# Shaping a minibinder against a DUF4258 protein

Our target today is a DUF4258 domain-containing protein from Roseateles. The site is a stretch of strands with exposed nonpolar side chains, bordered by helices and loops rich in charged residues.

Here is the target: MTFKKFSIPQLERHIRRIVAQPTRVLWTRHAKQRMRQRHVSLEDALECLRKGRIGLPPEVDIPSARLICRLQWYGAARNVQVCVALDDEDPELIVVTVIA

And here is our starting minibinder, 66 residues long: QSAREREFDRVDREMFEFFRRRAGRGGGPDDDADAWRNLSPSERRRFNAMLRAYFRYARLLQAEAQ

Structure prediction before any mutation:
């Protein structure tokens, strides 16, 4: 399956499908540090992945063929953004950073 | 800890250090987003290599757990 051909709603649905199985969400050391520094709980970050919207076109790194999506969620009384990396051949997603 | 777990931890620490070195430049809440946009071609290649390794080792560890 090629994520580059997915519409934004299709990408959002795919991300939600992954997040329904939390063991498929891989949290980098950097993302965890940012969550602590910016006081974003695991619940807040997961809610961003479950309900958030991709506001900007996903970034495609042509040499690596990976897709970087930035989801935004305002439901926690502040703007939380979670950046994830997706790969066509992997059922997981990697949380690269959290912006708040 | 298996050899694969050690390599996963090494890549994870390398990615952490990559961002830590850049975090002090702007100081604002969007530092990571700005750092991403401002990567040189060599820095971008390094970041993508780290992501590729991260996915590879995560997949191998997941397969071992099966």
């Amino acid at each position: 399956m090629t994520f580059k051909k997915f519409s934004i709603p299709q990408l959002e649905r795919h991300i939600r499908r992954i997040v329904a199985q939390p063991t498929r969400v891989l949290w980098t050391r950097h993302a965890k540090q940012r969550m602590r520094q910016r006081h974003v709980s695991l619940e807040d970050a997961l809610e961003c992945l479950r309900k958030g919207r991709i506001g900007l076109p996903p970034e495609v790194d042509i040499p690596s063929a990976r897709l970087i999506c930035r989801l935004q969620w305002y439901g926690a009384a502040r703007n939380v953004q979670v950046c994830v990396a997706l790969d066509d051949e992997d059922p997981e997603l990697i949380v690269v950073t959290v912006i708040a | 800890q298996s050899a694969r777990e050690r390599e996963f931890d090494r890549v994870d620490r390398e990615m952490f250090e990559f961002f830590r070195r850049r975090a002090g430049r702007g100081g604002g809440p969007d530092d990571d987003a700005d750092a991403w946009r401002n990567l040189s071609p060599s820095e971008r290649r390094r970041f993508n290599a780290m992501l590729r390794a991260y996915f590879r080792y995560a997949r191998l560890l997941q397969a071992e757990a099966q």

On the target, I68, C83, A85, I94 and V96 form a nonpolar floor. On one side are R29, H30, R34 and R38, and on another the acidic D87, D90 and E92. The binder meets this surface with two helices and the loop between them.

Every structure and effect I describe comes from a computer prediction of the interface, not from measurement. At each step we change the best design so far, which I call the template, and compare the result with it.

## 1. R37Q

We begin in the binder's loop with R37Q. The arginine sits close to another positive charge, the target's R70.

The modelled interaction stays about the same, so we keep the template. Glutamine finds no lasting partner, and binder M15 loses touch with target T28. Any repulsion here seems to cost little.

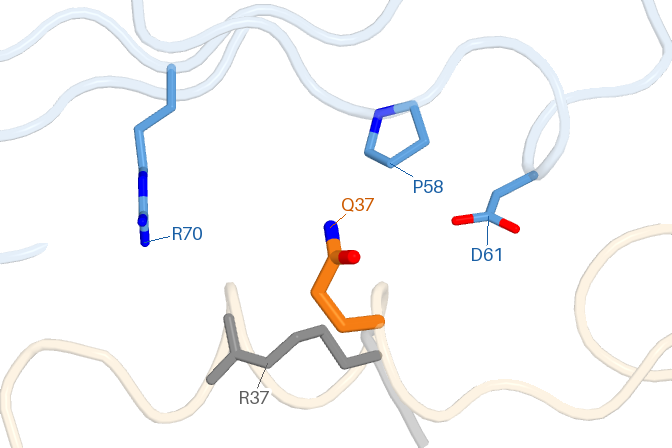
R37Q is shown near target P58, D61 and R70, with the old side chain gray, the new one orange and the target's residues blue. In every panel, a dashed line is a polar contact in that particular model; the description keeps to bonds found in a majority of the models.

## 2. P29D

P29D puts an acid in place of a loop proline whose backbone hydrogen-bonds to target R38.

This change is computed to be roughly neutral and is left behind. The hydrogen bond goes, as does binder M15's contact with target T28, and aspartate forms no stable pair. Apparently that backbone bond is dispensable.

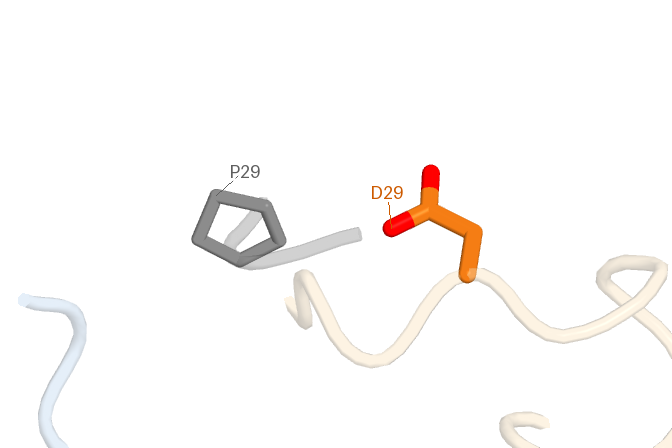
P29D is shown with the old binder laid onto the new pose and no target residue near enough to draw.

## 3. W36S

Now consider W36S. This loop tryptophan lies against target I68, C83 and V96, and serine is far smaller.

The prediction hardly moves, and the template stands. Serine only grazes target E59, while binder R37 settles against that same glutamate. That may offer some compensation, but the contacts don't really explain why so large a ring can go.

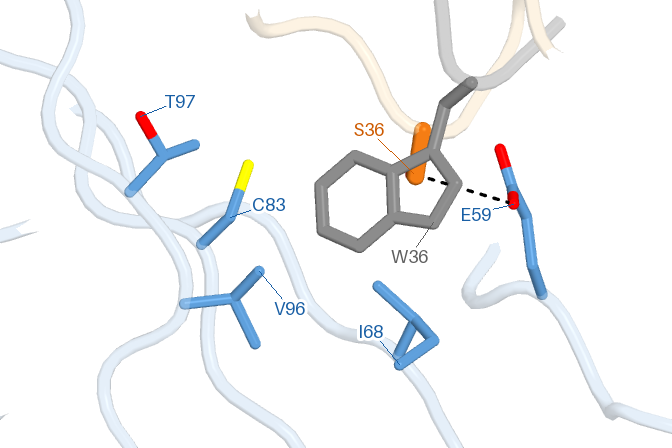
W36S is shown with target E59, I68, C83, V96 and T97.

## 4. Q62R

Near the end of the binder's second helix, Q62R replaces a glutamine that rests on target E92.

The modelled interaction gets stronger, and R62 enters the template. Arginine forms a salt bridge with E92 and leans on target P91, while binder A58 also reaches E92. The likely reason is a long, positive side chain meeting an acidic edge.

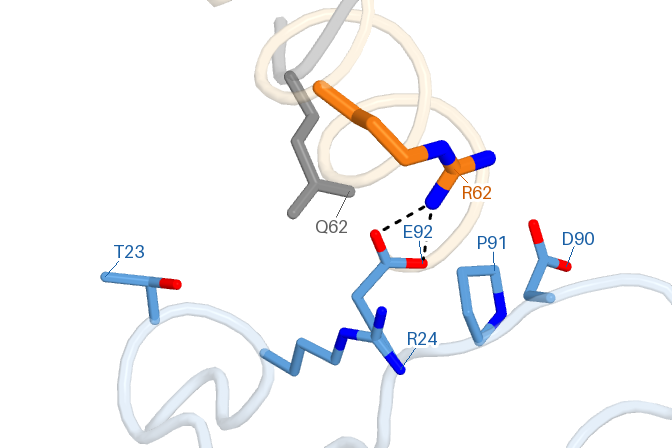
Q62R is shown with target residues including D90, P91 and E92.

## 5. F16Y

Over in the first helix, F16Y adds a hydroxyl to a ring that touches target R29, H30 and Q33.

We see essentially no computed difference, so phenylalanine stays. Tyrosine keeps the same partners, suggesting that the hydroxyl has little to do. Elsewhere, binder R44 meets target D61, and binder R52 leaves target R66.

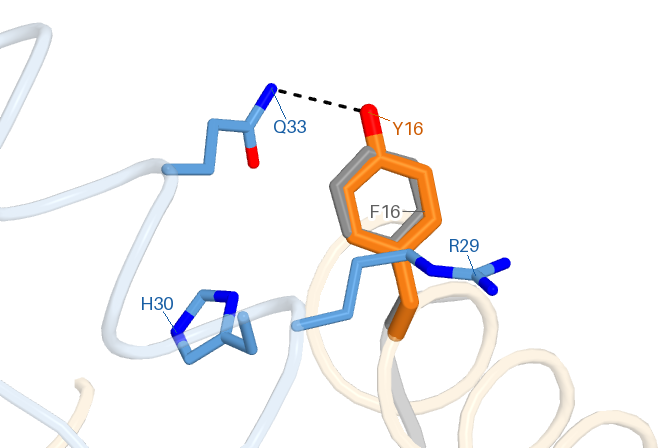
F16Y is shown beside target R29, H30 and Q33.

## 6. W36S and F55R

Here W36S comes together with F55R. In this template, loop residue W36 touches target E59, I68, C83 and T97. F55, in the second helix, lies among target R66, A85, L86, D87, D90 and I94.

The pair is computed to be unfavorable, and we keep neither. Serine just brushes I68. Arginine makes salt bridges with D87 and D90 and a hydrogen bond to the A85 backbone, but binder A58 and R62 lose packing against the target's acidic loop. Since W36S was neutral earlier, I suspect that salt bridges cannot replace the fit of the F55 ring. Still, F55R is not tested alone.

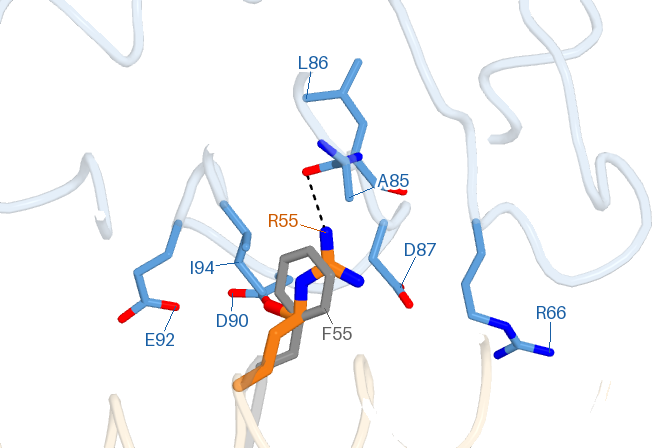
F55R is shown with target residues including A85, D87, D90 and I94.

## 7. F19K

F19K puts lysine into the first helix, where phenylalanine sits against target H30 and V96.

The modelled interaction gets much weaker, and F19 stays. The binder can no longer be placed reliably, so we have no new contacts to read. Plausibly, a charge is costly where a ring covers the edge of the nonpolar floor.

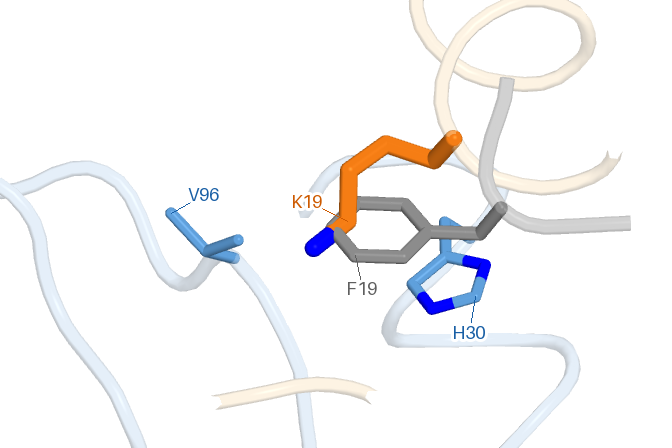
F19K is shown with target H30 and V96.

## 8. A33N and A35I

Back in the loop, we make A33N and A35I together. A33 only skims target R70 and I99, and A35 has no regular partner.

This pair is computed to be favorable, and both join the template. N33 hydrogen-bonds to R70, I35 still has no consistent contact, and binder R52 stops leaning on target R66. The new bond may help, or isoleucine may shape the loop, but we cannot divide the credit.

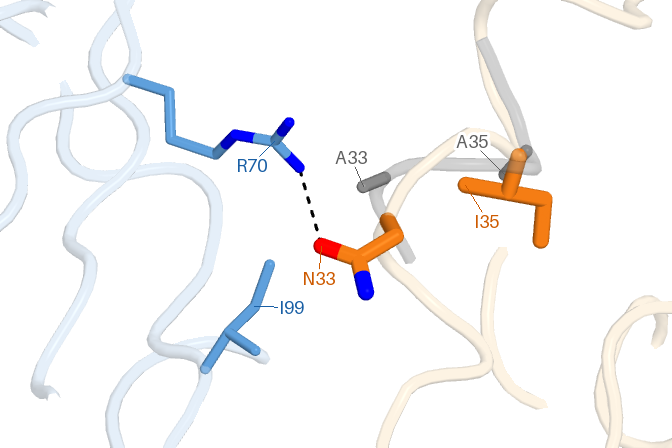
A33N and A35I are shown with target R70 and I99.

## 9. R52K

R52K exchanges one positive residue for another in the second helix, close to the like charge of target R66.

The result is a weaker modelled interaction, so we retain arginine. Lysine lies directly against R66. Perhaps its more concentrated charge is harder to accommodate there, though the contacts alone don't settle it.

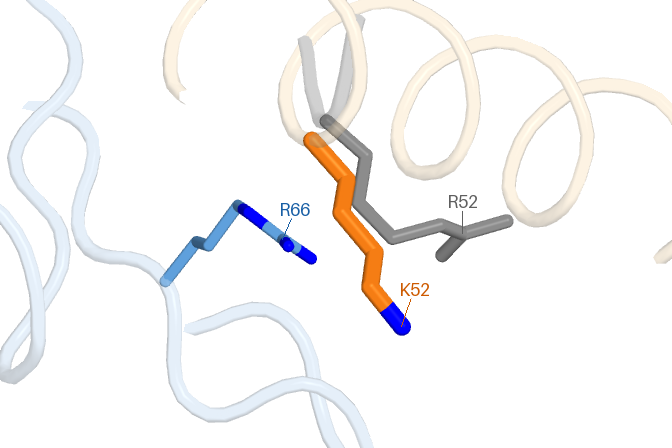
R52K is shown beside target R66.

## 10. W36K

With W36K, we replace the loop tryptophan, now touching target E59, I68 and C83, with lysine.

The change is computed to be unfavorable and is dropped. Lysine keeps only E59, while binder R52 returns to target R66. Serine also gave up the nonpolar contacts, without penalty, so the trouble may be a positive charge beside this patch. Alternatively, the ring may matter more in the current template.

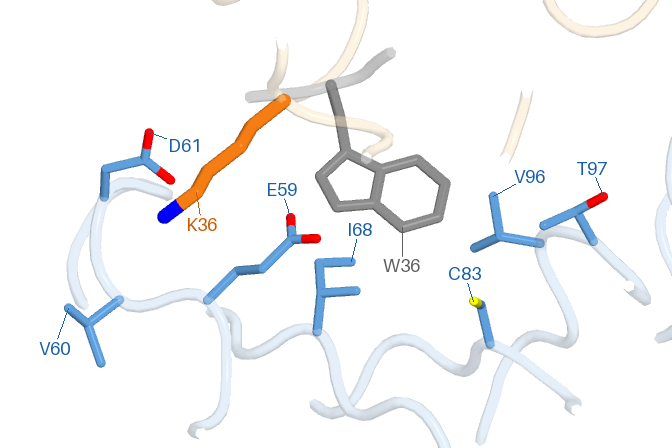
W36K is shown with target residues including E59, I68 and C83.

## 11. F16T

F16T trades the first-helix ring lying on target R29, H30 and Q33 for a small, branched, polar side chain.

The modelled interaction is about as strong as before, and the template is unchanged. Threonine scarcely reaches those partners, and binder R13, M15 and R59 lose some packing too. It seems this position does not require an aromatic ring.

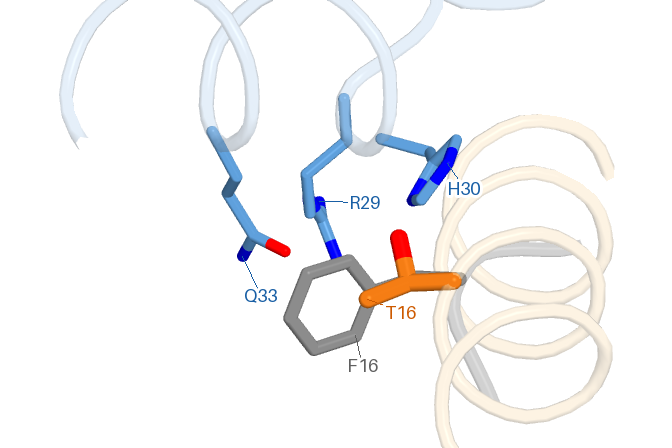
F16T is shown with target R29, H30 and Q33.

## 12. R62Q

R62Q restores the original glutamine in the second helix, where arginine touches target P91 and pairs with target E92.

The modelled interaction weakens, so R62 remains. Glutamine still rests on E92, but the salt bridge and the P91 contact are gone. We have now seen this exchange in both directions, which supports charge pairing as the explanation.

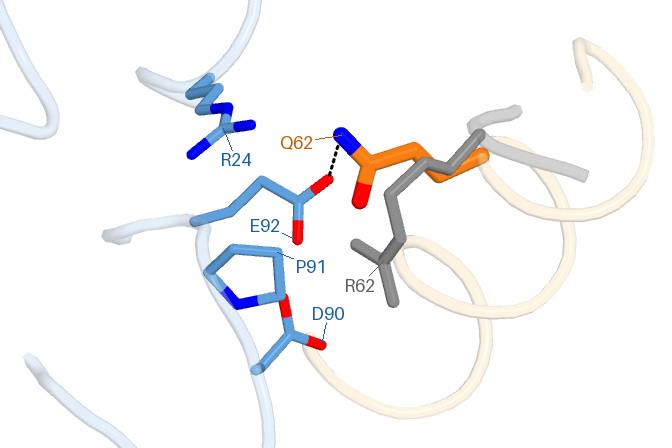
R62Q is shown with target R24, D90, P91 and E92.

## 13. L51Y

In the middle of the second helix, L51Y enlarges a leucine that contacts target R66 and A85.

This is computed to be unfavorable, and leucine stays. Yet tyrosine keeps both partners, reaches target I94 and hydrogen-bonds to the backbone of target A85 and L86. Look farther along the helix, though: binder A58 loses target E92, and binder R62 loses target P91. The larger ring may shift the helix at a cost that outweighs its new bonds.

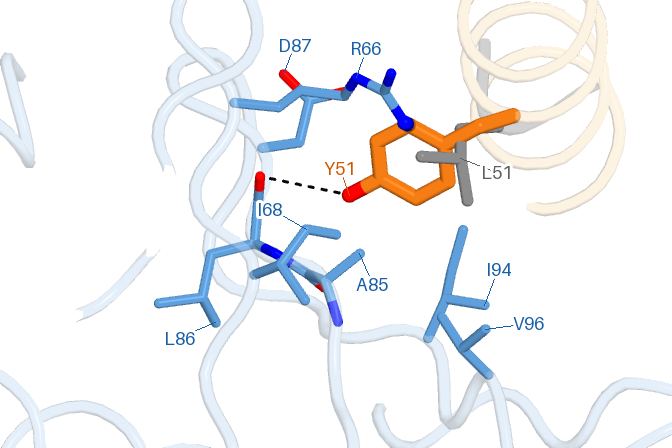
L51Y is shown with target residues including R66, A85, L86 and I94.

## 14. P29E

P29E places a longer acid at the loop proline, whose backbone bonds to target R38.

Little changes in the computed interaction, and we keep proline. Glutamate holds no lasting contact, while binder R52 again meets target R66. As with aspartate, offering an acid near an arginine doesn't guarantee a salt bridge.

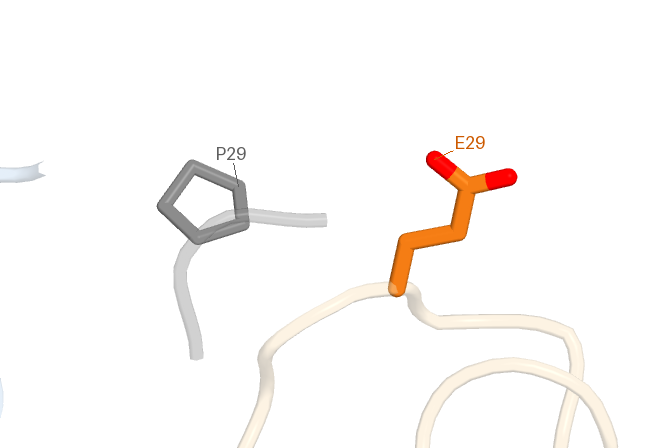
P29E is shown with the old binder overlaid on the new pose and no target residue within drawing distance.

## 15. F19A and N48F

Now we change both helices, with F19A and N48F. F19 covers target H30 and V96, while N48 currently hydrogen-bonds to target R66.

Together they make the modelled interaction weaker, and neither is kept. Alanine retains H30 but loses V96. F48 gives up the hydrogen bond and spreads over target D61, R66 and I68, while binder L51 loses R66. The lysine result makes the missing F19 ring a reasonable suspect, but either change could be responsible.

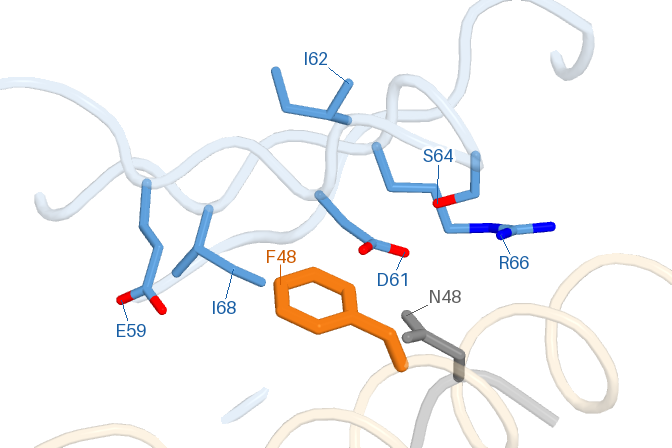
N48F is shown with target residues including D61, R66 and I68.

## 16. S42A

S42A sits near the beginning of the second helix, where serine has no persistent contact with the target.

The computed effect is negligible, and the template stands. Alanine finds no partner either, although binder R59 loses its packing against target D90. This position probably lies too far from the interface to matter much.

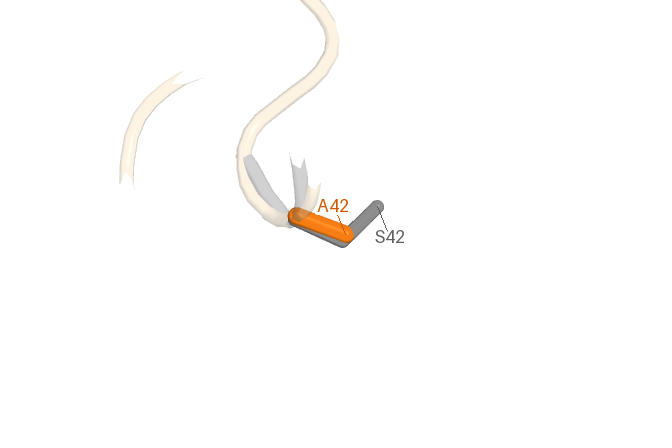
S42A is shown with no target residue close enough to draw.

## 17. F16V

F16V puts a small, branched, nonpolar residue in the first helix, replacing the ring against target R29, H30 and Q33.

The modelled interaction gets stronger, and valine joins the template. It keeps all those partners. Binder D9 gains a salt bridge with R29, while binder R13 stops pressing against that like charge. Remember that tyrosine and threonine were both neutral. My inference is that a smaller residue lets the helix settle, provided it still packs, and valine's methyl does that better than threonine's hydroxyl.

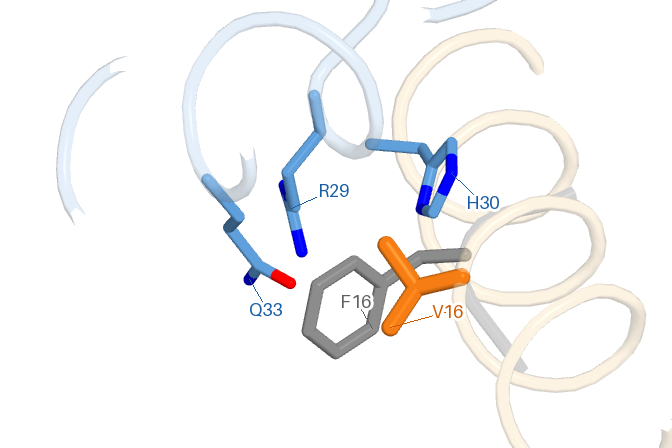
F16V is shown with target R29, H30 and Q33.

## What this target wants

The best design carries F16V, A33N, A35I and Q62R. Its modelled interaction is much stronger than the starting design's, and its interface is predicted with confidence.

Here is its sequence: QSAREREFDRVDREMVEFFRRRAGRGGGPDDDNDIWRNLSPSERRRFNAMLRAYFRYARLLRAEAQ

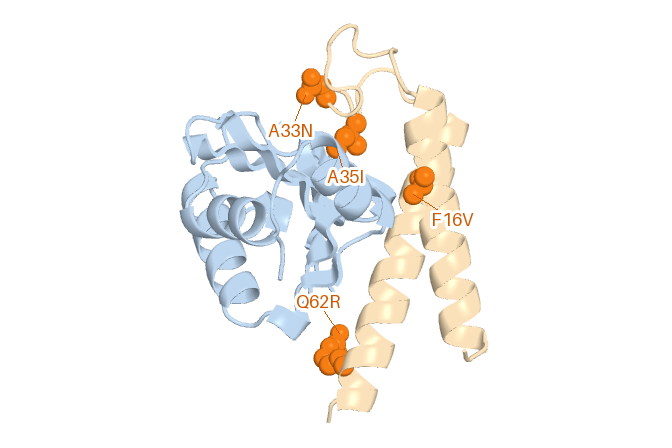
The whole final complex is shown with the target pale blue, the binder pale orange and the side chains that differ from the start as orange spheres.

So what do the predictions favor? In the center, they favor nonpolar side chains that fit: binder F19 on target H30 and V96, binder L51 on target A85, and probably binder F55 on target A85 and I94. Binder F47 and Y54 extend that surface, though neither is tested.

At the edges, they favor a compact nonpolar residue at binder position 16 and an arginine at 62, which ends up pairing with target D90 and E92. In the loop, they favor N33 and I35 as a pair, which in the final model meet target R70 and C83, respectively. The binder's acids D9, D30 and D32, also untested, pair with the target's basic side.

The predictions argue against lysine at binder positions 19, 36 and 52, and against tyrosine at 51. They show no gain from acids at 29. Above all, they favor keeping the nonpolar center well fitted while matching charges around its rim, since extra bonds at one position can come with lost packing elsewhere.